The starting design is an antibody Fv that sits against a largely helical face of a glutaredoxin domain-containing protein from Bacillaceae. Its heavy chain (HC) supplies most of the interface, while its light chain (LC) reaches neighboring loops. All structures and rankings described here come from computation, and none reflects an experimental measurement.

Target sequence: MKITVYINPACNPCKALKHWLWKNNVEFIEKDVINDESAAQELRNLNVNFTPYTVIETADVKHEVSGTDIKKISEILSLDETVKGL

Starting design: VH: EVQLVESGGGLVQPGGSLRLSCAASGFMFSFFYMNWVRQAPGKGLEWVGEIYSKIGLYTTHYAESVKGRFTISRDDSKNSLYLQMNSLKTEDTAVYYCAREELMFVSESDEEDRTAPWGQGTTVTVSS VL: DIVMTQTPLSLSVTPGQPASISCKSSQSLLSGRGHTGLNWVLQKPGQSPQRLIYEASKRDSGVPDRFSGSGSGTDFTLKISRVEAEDVGVYYCMQDFKLWTFGQGTKLEIK

Predicted starting complex, target first:
Amino acid sequence: MKITVYINPACNPCKALKHWLWKNNVEFIEKDVINDESAAQELRNLNVNFTPYTVIETADVKHEVSGTDIKKISEILSLDETVKGL
Amino acid sequence: EVQLVESGGGLVQPGGSLRLSCAASGFMFSFFYMNWVRQAPGKGLEWVGEIYSKIGLYTTHYAESVKGRFTISRDDSKNSLYLQMNSLKTEDTAVYYCAREELMFVSESDEEDRTAPWGQGTTVTVSS
Amino acid sequence: DIVMTQTPLSLSVTPGQPASISCKSSQSLLSGRGHTGLNWVLQKPGQSPQRLIYEASKRDSGVPDRFSGSGSGTDFTLKISRVEAEDVGVYYCMQDFKLWTFGQGTKLEIK
């Protein structure tokens, strides 16, 4: 499973999402769309012009999550309230 | 410039209730997780609980010793964190601190977001 | 809960001499991205706690370089190369890998 998060480093929602992923022991690849043109192009190829944006790739399925919808991310990853907090 | 100021401590009888406040300034309070930590007289530090930001859906977690009796809440429009303490016991006697949780994975220009400031504490005494 | 065990619980040091405090966690504090959720916190007499070290070995801003943290996984050490009078207080290791837990504290005194 591969998790990629496209971010603007100055964006408070982006910082909050990364912190939430860390709290829940979720490993991810961070792609900075401001300082990395390749990352910016990847996001444009997805027809997305906003951050944060999360792409979750399993063997069979690709999920895309807009913004800070951690409820949807939790459902896709099958996280529960005990994953990081215990 | 970042400041956390606790208030609302005092003397209360066992079985009583008390509400602590933590006033925050100098940072974007609404994006940070907050923690309560206490210290009984002559004892070490004990984590009480945490509350996530709005983006984290205000998720709360509590130490087993206080679960069911204490409630953490926040009001982002007032930059304030709260601890509602019910069914108080003598072992709840302590200095109570609020502490801001750092943000992980911030750039060098956001180094202040990586700090972990503590307030000065407010004293709660539970005695007959 | 992750149990944090400090040794020694009390330390009396002649000024200018080194000091070393050990902290052991009941499970690994190492994340998949290589971050270690181990912190060292100092509470000076009459003051609130302040963080000295984060991620096992990184000093906070304004912390003198005579303080150093080391270790990984479950075994961690705080060293003070030359103890000074202002270093007195209680030192706690604390993990933030999961729900926060603290060691028992090590009281540092000047002999």

Residues are numbered sequentially along each chain, and those without an HC or LC label belong to the target. At the center of the site, HC E50 and HC E101 form salt bridges with target K23, which is flanked by HC Y33 and HC Y52. Along CDR-H3, HC E101 and HC M104 hydrogen-bond to target H19, HC F105 lies against K18, W22 and F28, and HC D110 and HC D113 pair with K15. Farther out, HC F31, HC I55 and HC L57 cover a patch running from N12 and P13 to I70, while the LC touches F28 and L86.

The mutation LC R33N leaves the ranking essentially unchanged from the starting design, which serves as the baseline. The arginine rests against target F28, whereas the shorter, neutral asparagine hydrogen-bonds to the backbone of V26. Packing also lapses between HC E101 and K23 and between LC K98 and L86. The new polar contact may roughly offset these losses, and the mutation is not kept.

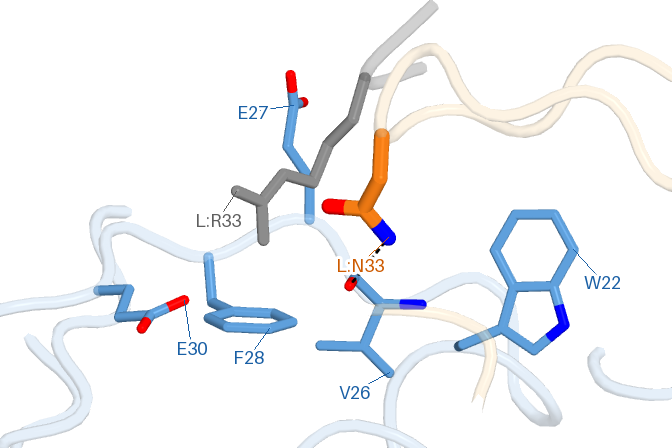
LC R33N near target W22, V26, E27, F28 and E30, with the old side chain in gray, the new one in orange and target residues in blue. Each close-up shows one of several predicted models, with close polar atoms joined by dashes; the discussion ignores those that don't recur across predictions.

HC G56W is strongly disfavored by the calculation. This CDR-H2 glycine only grazes target W20 and I70, but it lies between HC I55 and HC L57, which both rest on the target. The variant cannot be placed reliably, so its contacts are unknown. An indole ring may be too large for the space, or the loop may need a backbone conformation that glycine adopts more easily.

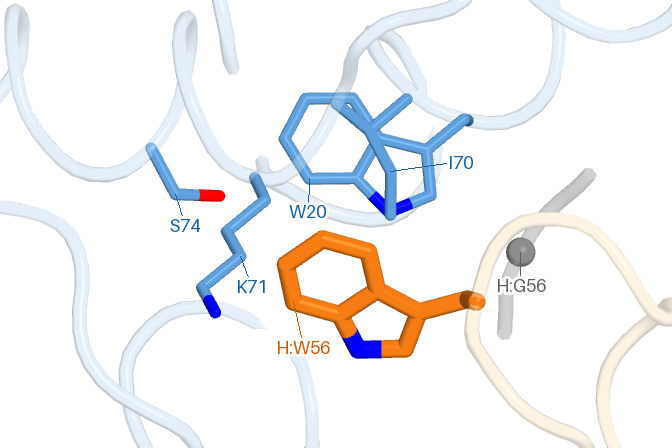
HC G56W, with the variant superimposed on the baseline pose, beside target W20, I70, K71 and S74.

With HC E50Y, the design ranks far lower than the baseline. Tyrosine removes a carboxylate that pairs with target K23 and puts a bulky neutral ring in its place. No dependable model of the complex emerges, but the loss of this central salt bridge is a plausible cause.

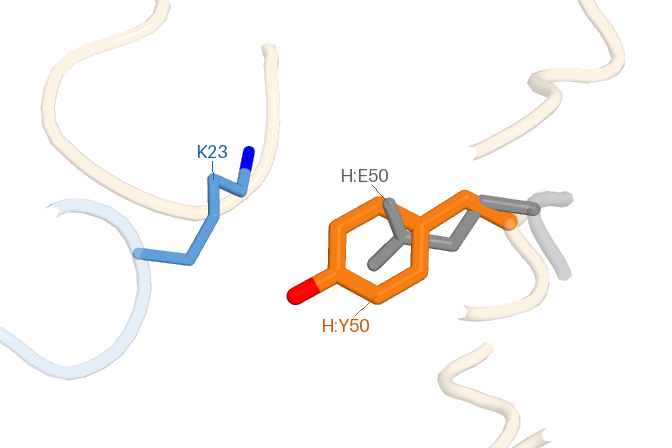
HC E50Y and target K23.

Combining HC D110E with LC F97E is expected to have little effect on affinity. The longer acid at HC 110 preserves both the salt bridge and the packing with target K15, while LC 97 trades a glancing contact with N25 for one with W22. HC E101 loses its packing against K23, as does LC K98 against L86. The flexible K15 side chain appears able to meet either acid, and the baseline stands.

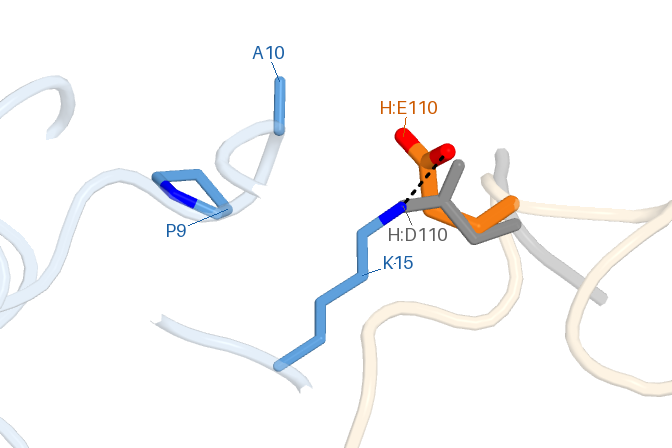
HC D110E beside target P9, A10 and K15.

HC E101D is expected to reduce affinity sharply. In the baseline, the glutamate spans two target residues a helical turn apart, hydrogen-bonding to H19 and forming a salt bridge with K23. Aspartate has the same charge but is one methylene shorter, and the calculation finds no convincing placement for the variant. This suggests that charge is insufficient here without the reach to engage both partners.

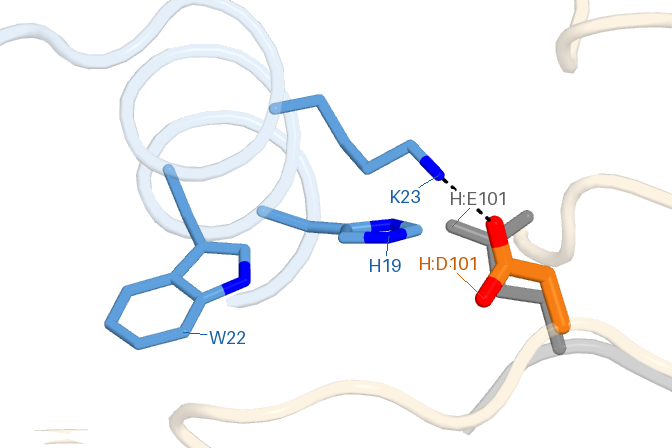
HC E101D with target H19, W22 and K23.

The variant carrying HC M104K and LC G32K is favored by the calculation and becomes the baseline. At HC 104, lysine retains the backbone hydrogen bond to target H19 and the contact with W22, though it gives up methionine's packing against H19. At LC 32, where glycine scarcely reaches the target, lysine lies along N25 and E27 and makes a backbone hydrogen bond to N25. LC F97 also settles against N25. Closer engagement of this target loop could account for the gain, but the contributions of the two mutations cannot be separated.

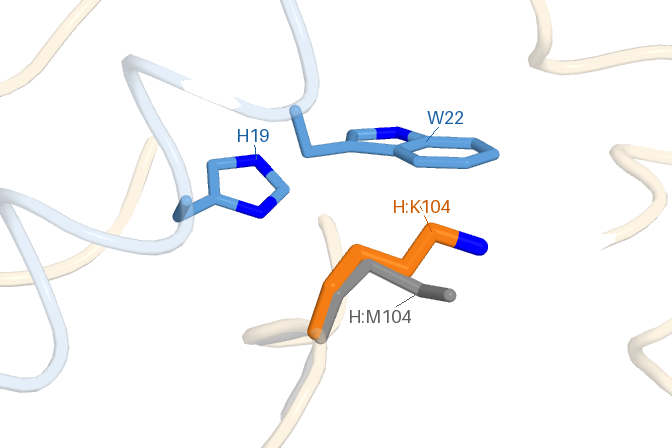
HC M104K beside target H19 and W22.

HC E101Y together with LC H35F ranks lower than this new baseline. The tyrosine stays against target H19 and K23 and gains a hydrogen bond to W22, but it forfeits glutamate's hydrogen bond to H19 and salt bridge with K23. LC F35 meets W22 more fully than the histidine does, while HC F105 parts from F28 and LC K32 from E27. The missing polar contacts at HC 101 offer a likely explanation, consistent with the aspartate variant, although the LC mutation may share responsibility.

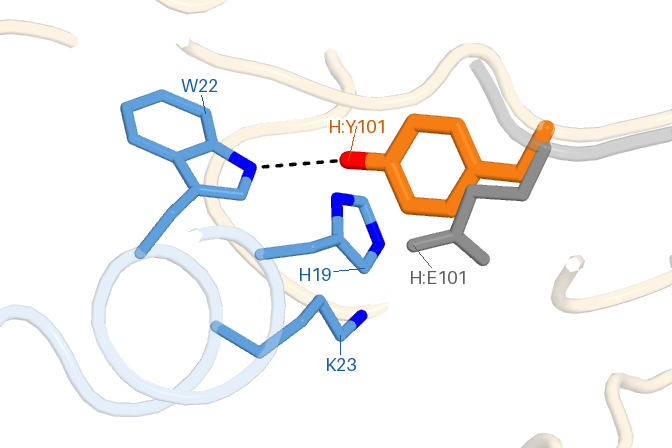
HC E101Y with target H19, W22 and K23.

The calculation strongly disfavors the pairing of HC E50R and LC G37Q. The arginine puts a positive charge where an acid had paired with target K23, so repulsion is a reasonable suspicion. LC G37 has no consistent contact with the target, but a side chain there could disturb the Fv's own packing. With no trustworthy pose, neither effect can be established.

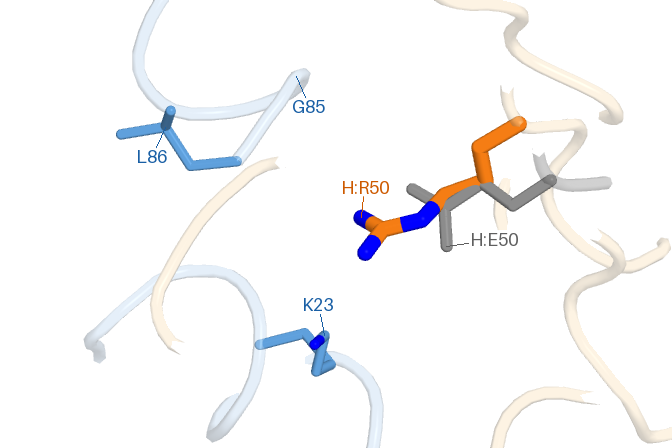
HC E50R near target K23, G85 and L86.

HC K104P is expected to reduce affinity. Proline touches both target H19 and W22, but it has no amide hydrogen to donate, and the backbone hydrogen bond to H19 disappears. HC E101 also loses its hydrogen bond to H19, and HC F105 leaves F28. A new salt bridge between LC R33 and E30 apparently fails to make up for the disrupted bonding around H19.

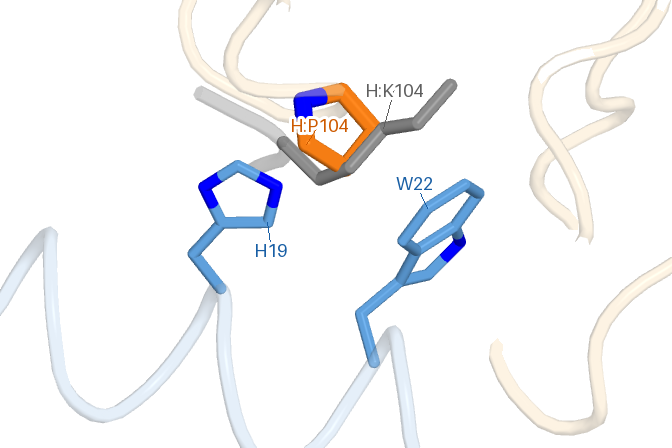
HC K104P beside target H19 and W22.

HC V106E ranks about level with the baseline and is not retained. The valine only brushes target K15 in the baseline model, and the glutamate comes near the similarly charged E30. HC K104 gains packing with H19, while HC F105 loses its backbone hydrogen bond to K18 and its contacts with W22 and F28. These mostly adverse changes do not explain the steady ranking.

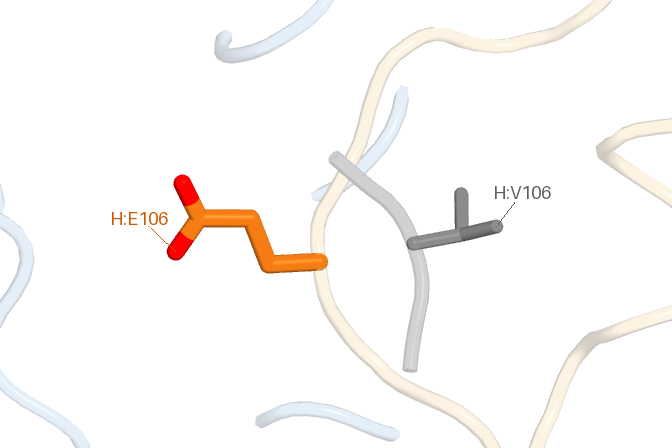
HC V106E, with the baseline binder superimposed on the variant's pose and no target residue near enough to be drawn.

LC K32Q combined with LC H35W is disfavored by the calculation. Glutamine still touches target E27 but loses both the packing and the backbone hydrogen bond with N25, from which LC F97 also withdraws. The tryptophan makes fuller contact with W22 than histidine does, LC R33 gains a salt bridge with E30, and HC F105 loses contact with F28. One reading is that a large ring at LC 35 displaces CDR-L1 from N25, though the glutamine could also be responsible.

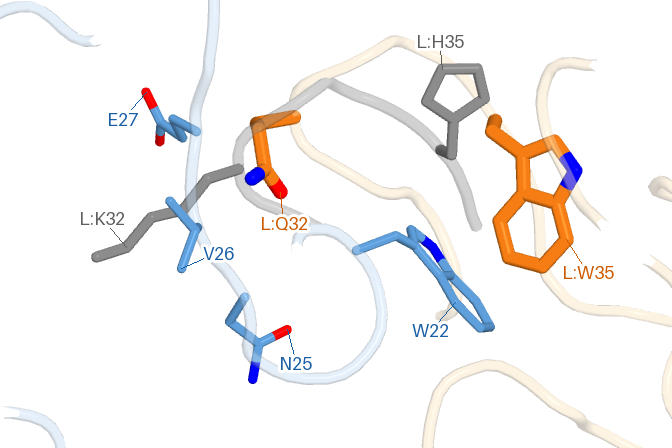
LC K32Q and LC H35W with target W22, N25, V26 and E27.

HC F105L is expected to enhance affinity and is carried into the baseline. Leucine preserves phenylalanine's backbone hydrogen bond to target K18 and its contacts with K18, W22 and F28. Elsewhere, HC K104 now rests against H19 and LC K98 against G85. Since its own partners are unchanged, the smaller aliphatic side chain may help by letting the surrounding loops seat more closely.

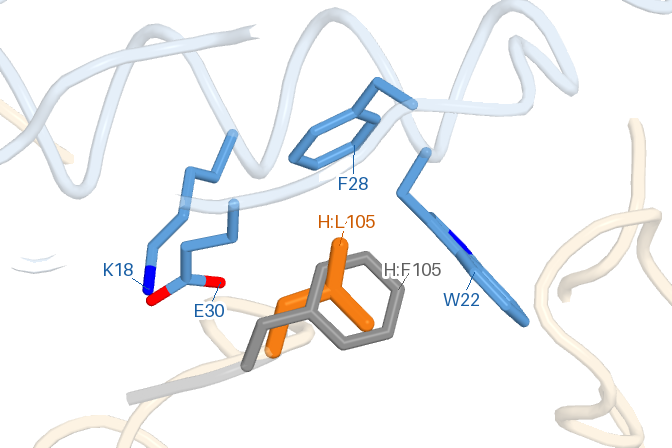
HC F105L among target K18, W22, F28 and E30.

Introducing LC R33N and LC H35I together gives a variant that ranks higher, and both mutations join the baseline. LC R33 had been making a salt bridge with target E30, along with packing and a hydrogen bond to the backbone of F28. Asparagine exchanges these for a hydrogen bond to the V26 backbone and contact with W22, and isoleucine presses against the same tryptophan, which histidine hardly reached. LC F97 gains contact with K84, while HC E101 loses packing with K23 but keeps its salt bridge. Better burial of W22 is a plausible source of the gain. Because LC R33N alone was neutral on an earlier baseline, the benefit may come from the isoleucine or from the combination.

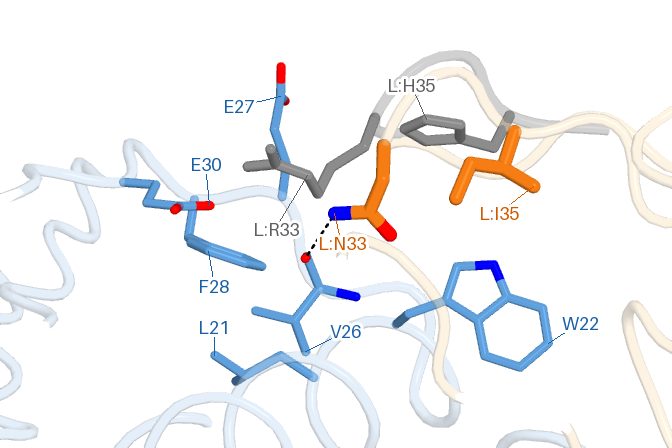
LC R33N and LC H35I with target L21, W22, V26, E27, F28 and E30.

The calculation is largely indifferent to HC I55V. Valine, shorter by one carbon, keeps the contacts with target A16 and T68 but no longer reaches P13, and LC F97 loses its packing against K84. These peripheral contacts seem to contribute little, and the baseline keeps isoleucine.

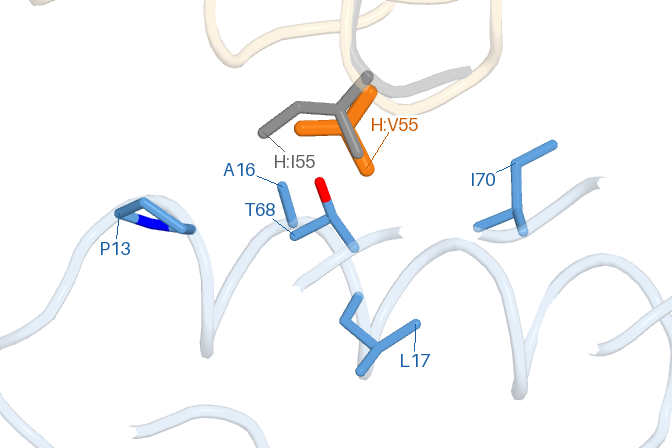
HC I55V near target P13, A16, L17, T68 and I70.

LC K32L leaves predicted affinity about the same and is not adopted. Leucine reproduces lysine's backbone hydrogen bond to target N25 and its packing along N25 and E27. A positive charge therefore appears unnecessary here despite the nearby acid, and backbone placement and surface contact may matter more.

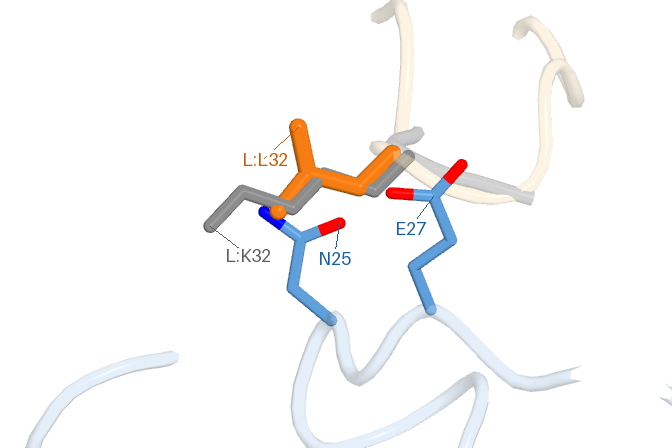
LC K32L beside target N25 and E27.

For LC D96E, the ranking is likewise little changed, so the baseline holds. Both acids lie against target W22, and no other contact shifts. The extra methylene seems to be accommodated without finding a new partner.

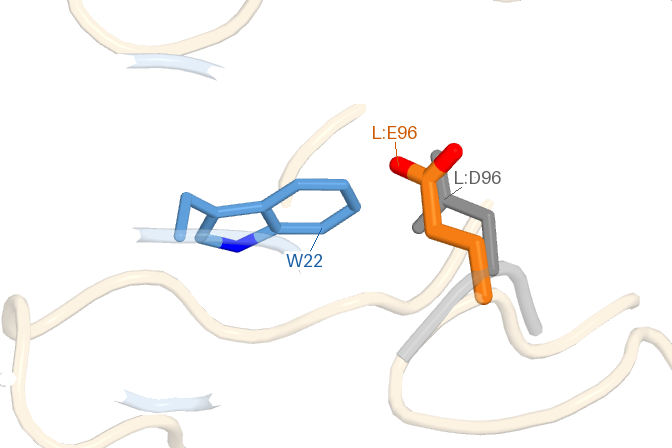
LC D96E and target W22.

The variant with HC E50Y and LC K32R ranks far lower than the baseline. The tyrosine touches target K23 but cannot replace the salt bridge, while the arginine keeps lysine's interactions with N25 and loses E27. The wider interface rearranges: HC Y52 leaves K23, HC I55 shifts from P13 to W20, and LC F97 loses a backbone hydrogen bond to K84. New hydrogen bonds link LC S31 with W22 and LC D96 with K23. HC E50Y is the likelier cause, since it is strongly disfavored on its own in the starting design.

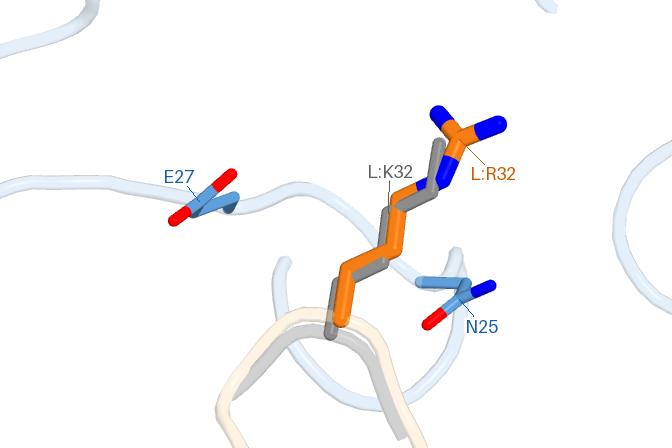
LC K32R beside target N25 and E27.

The best design overall carries HC M104K, HC F105L, LC G32K, LC R33N and LC H35I. It ranks far higher than the starting design, and its interface is predicted with confidence.

Final design: VH: EVQLVESGGGLVQPGGSLRLSCAASGFMFSFFYMNWVRQAPGKGLEWVGEIYSKIGLYTTHYAESVKGRFTISRDDSKNSLYLQMNSLKTEDTAVYYCAREELKLVSESDEEDRTAPWGQGTTVTVSS VL: DIVMTQTPLSLSVTPGQPASISCKSSQSLLSKNGITGLNWVLQKPGQSPQRLIYEASKRDSGVPDRFSGSGSGTDFTLKISRVEAEDVGVYYCMQDFKLWTFGQGTKLEIK

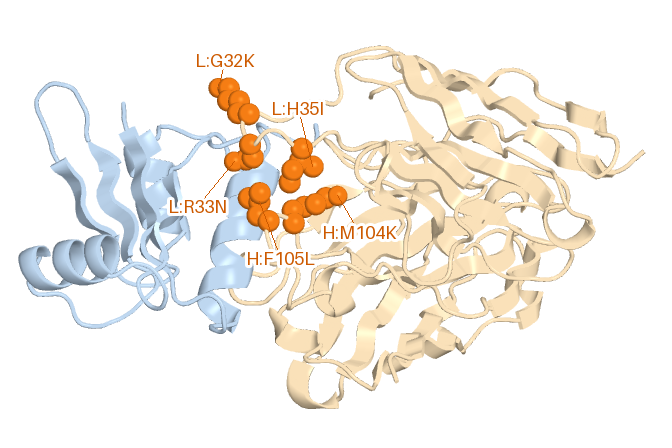
The final complex, with the target in pale blue, the binder in pale orange and side chains that differ from the starting design as orange spheres.

The predictions favor a binder that satisfies the polar groups of target H19 and K23 while covering W22. Glutamate is preferred at both HC 50 and HC 101, where it pairs with K23 and, at HC 101, also reaches H19. HC 104 is best served by a residue that keeps the backbone hydrogen bond to H19 and lies along W22, as lysine does. Around W22 and the adjoining loop, the favored set is leucine at HC 105, asparagine at LC 33 with isoleucine at LC 35, and lysine or leucine at LC 32 holding the backbone bond to N25. There is more latitude at HC 55, HC 106, LC 96 and LC 97, and either acid at HC 110 suits K15. The calculations argue against removing or reversing the charge at HC 50, shortening the acid at HC 101, placing proline at HC 104 and putting a bulky residue in place of HC G56. Tyrosine at HC 101 and large aromatic rings at LC 35 also look unfavorable, although that evidence comes only from paired mutations.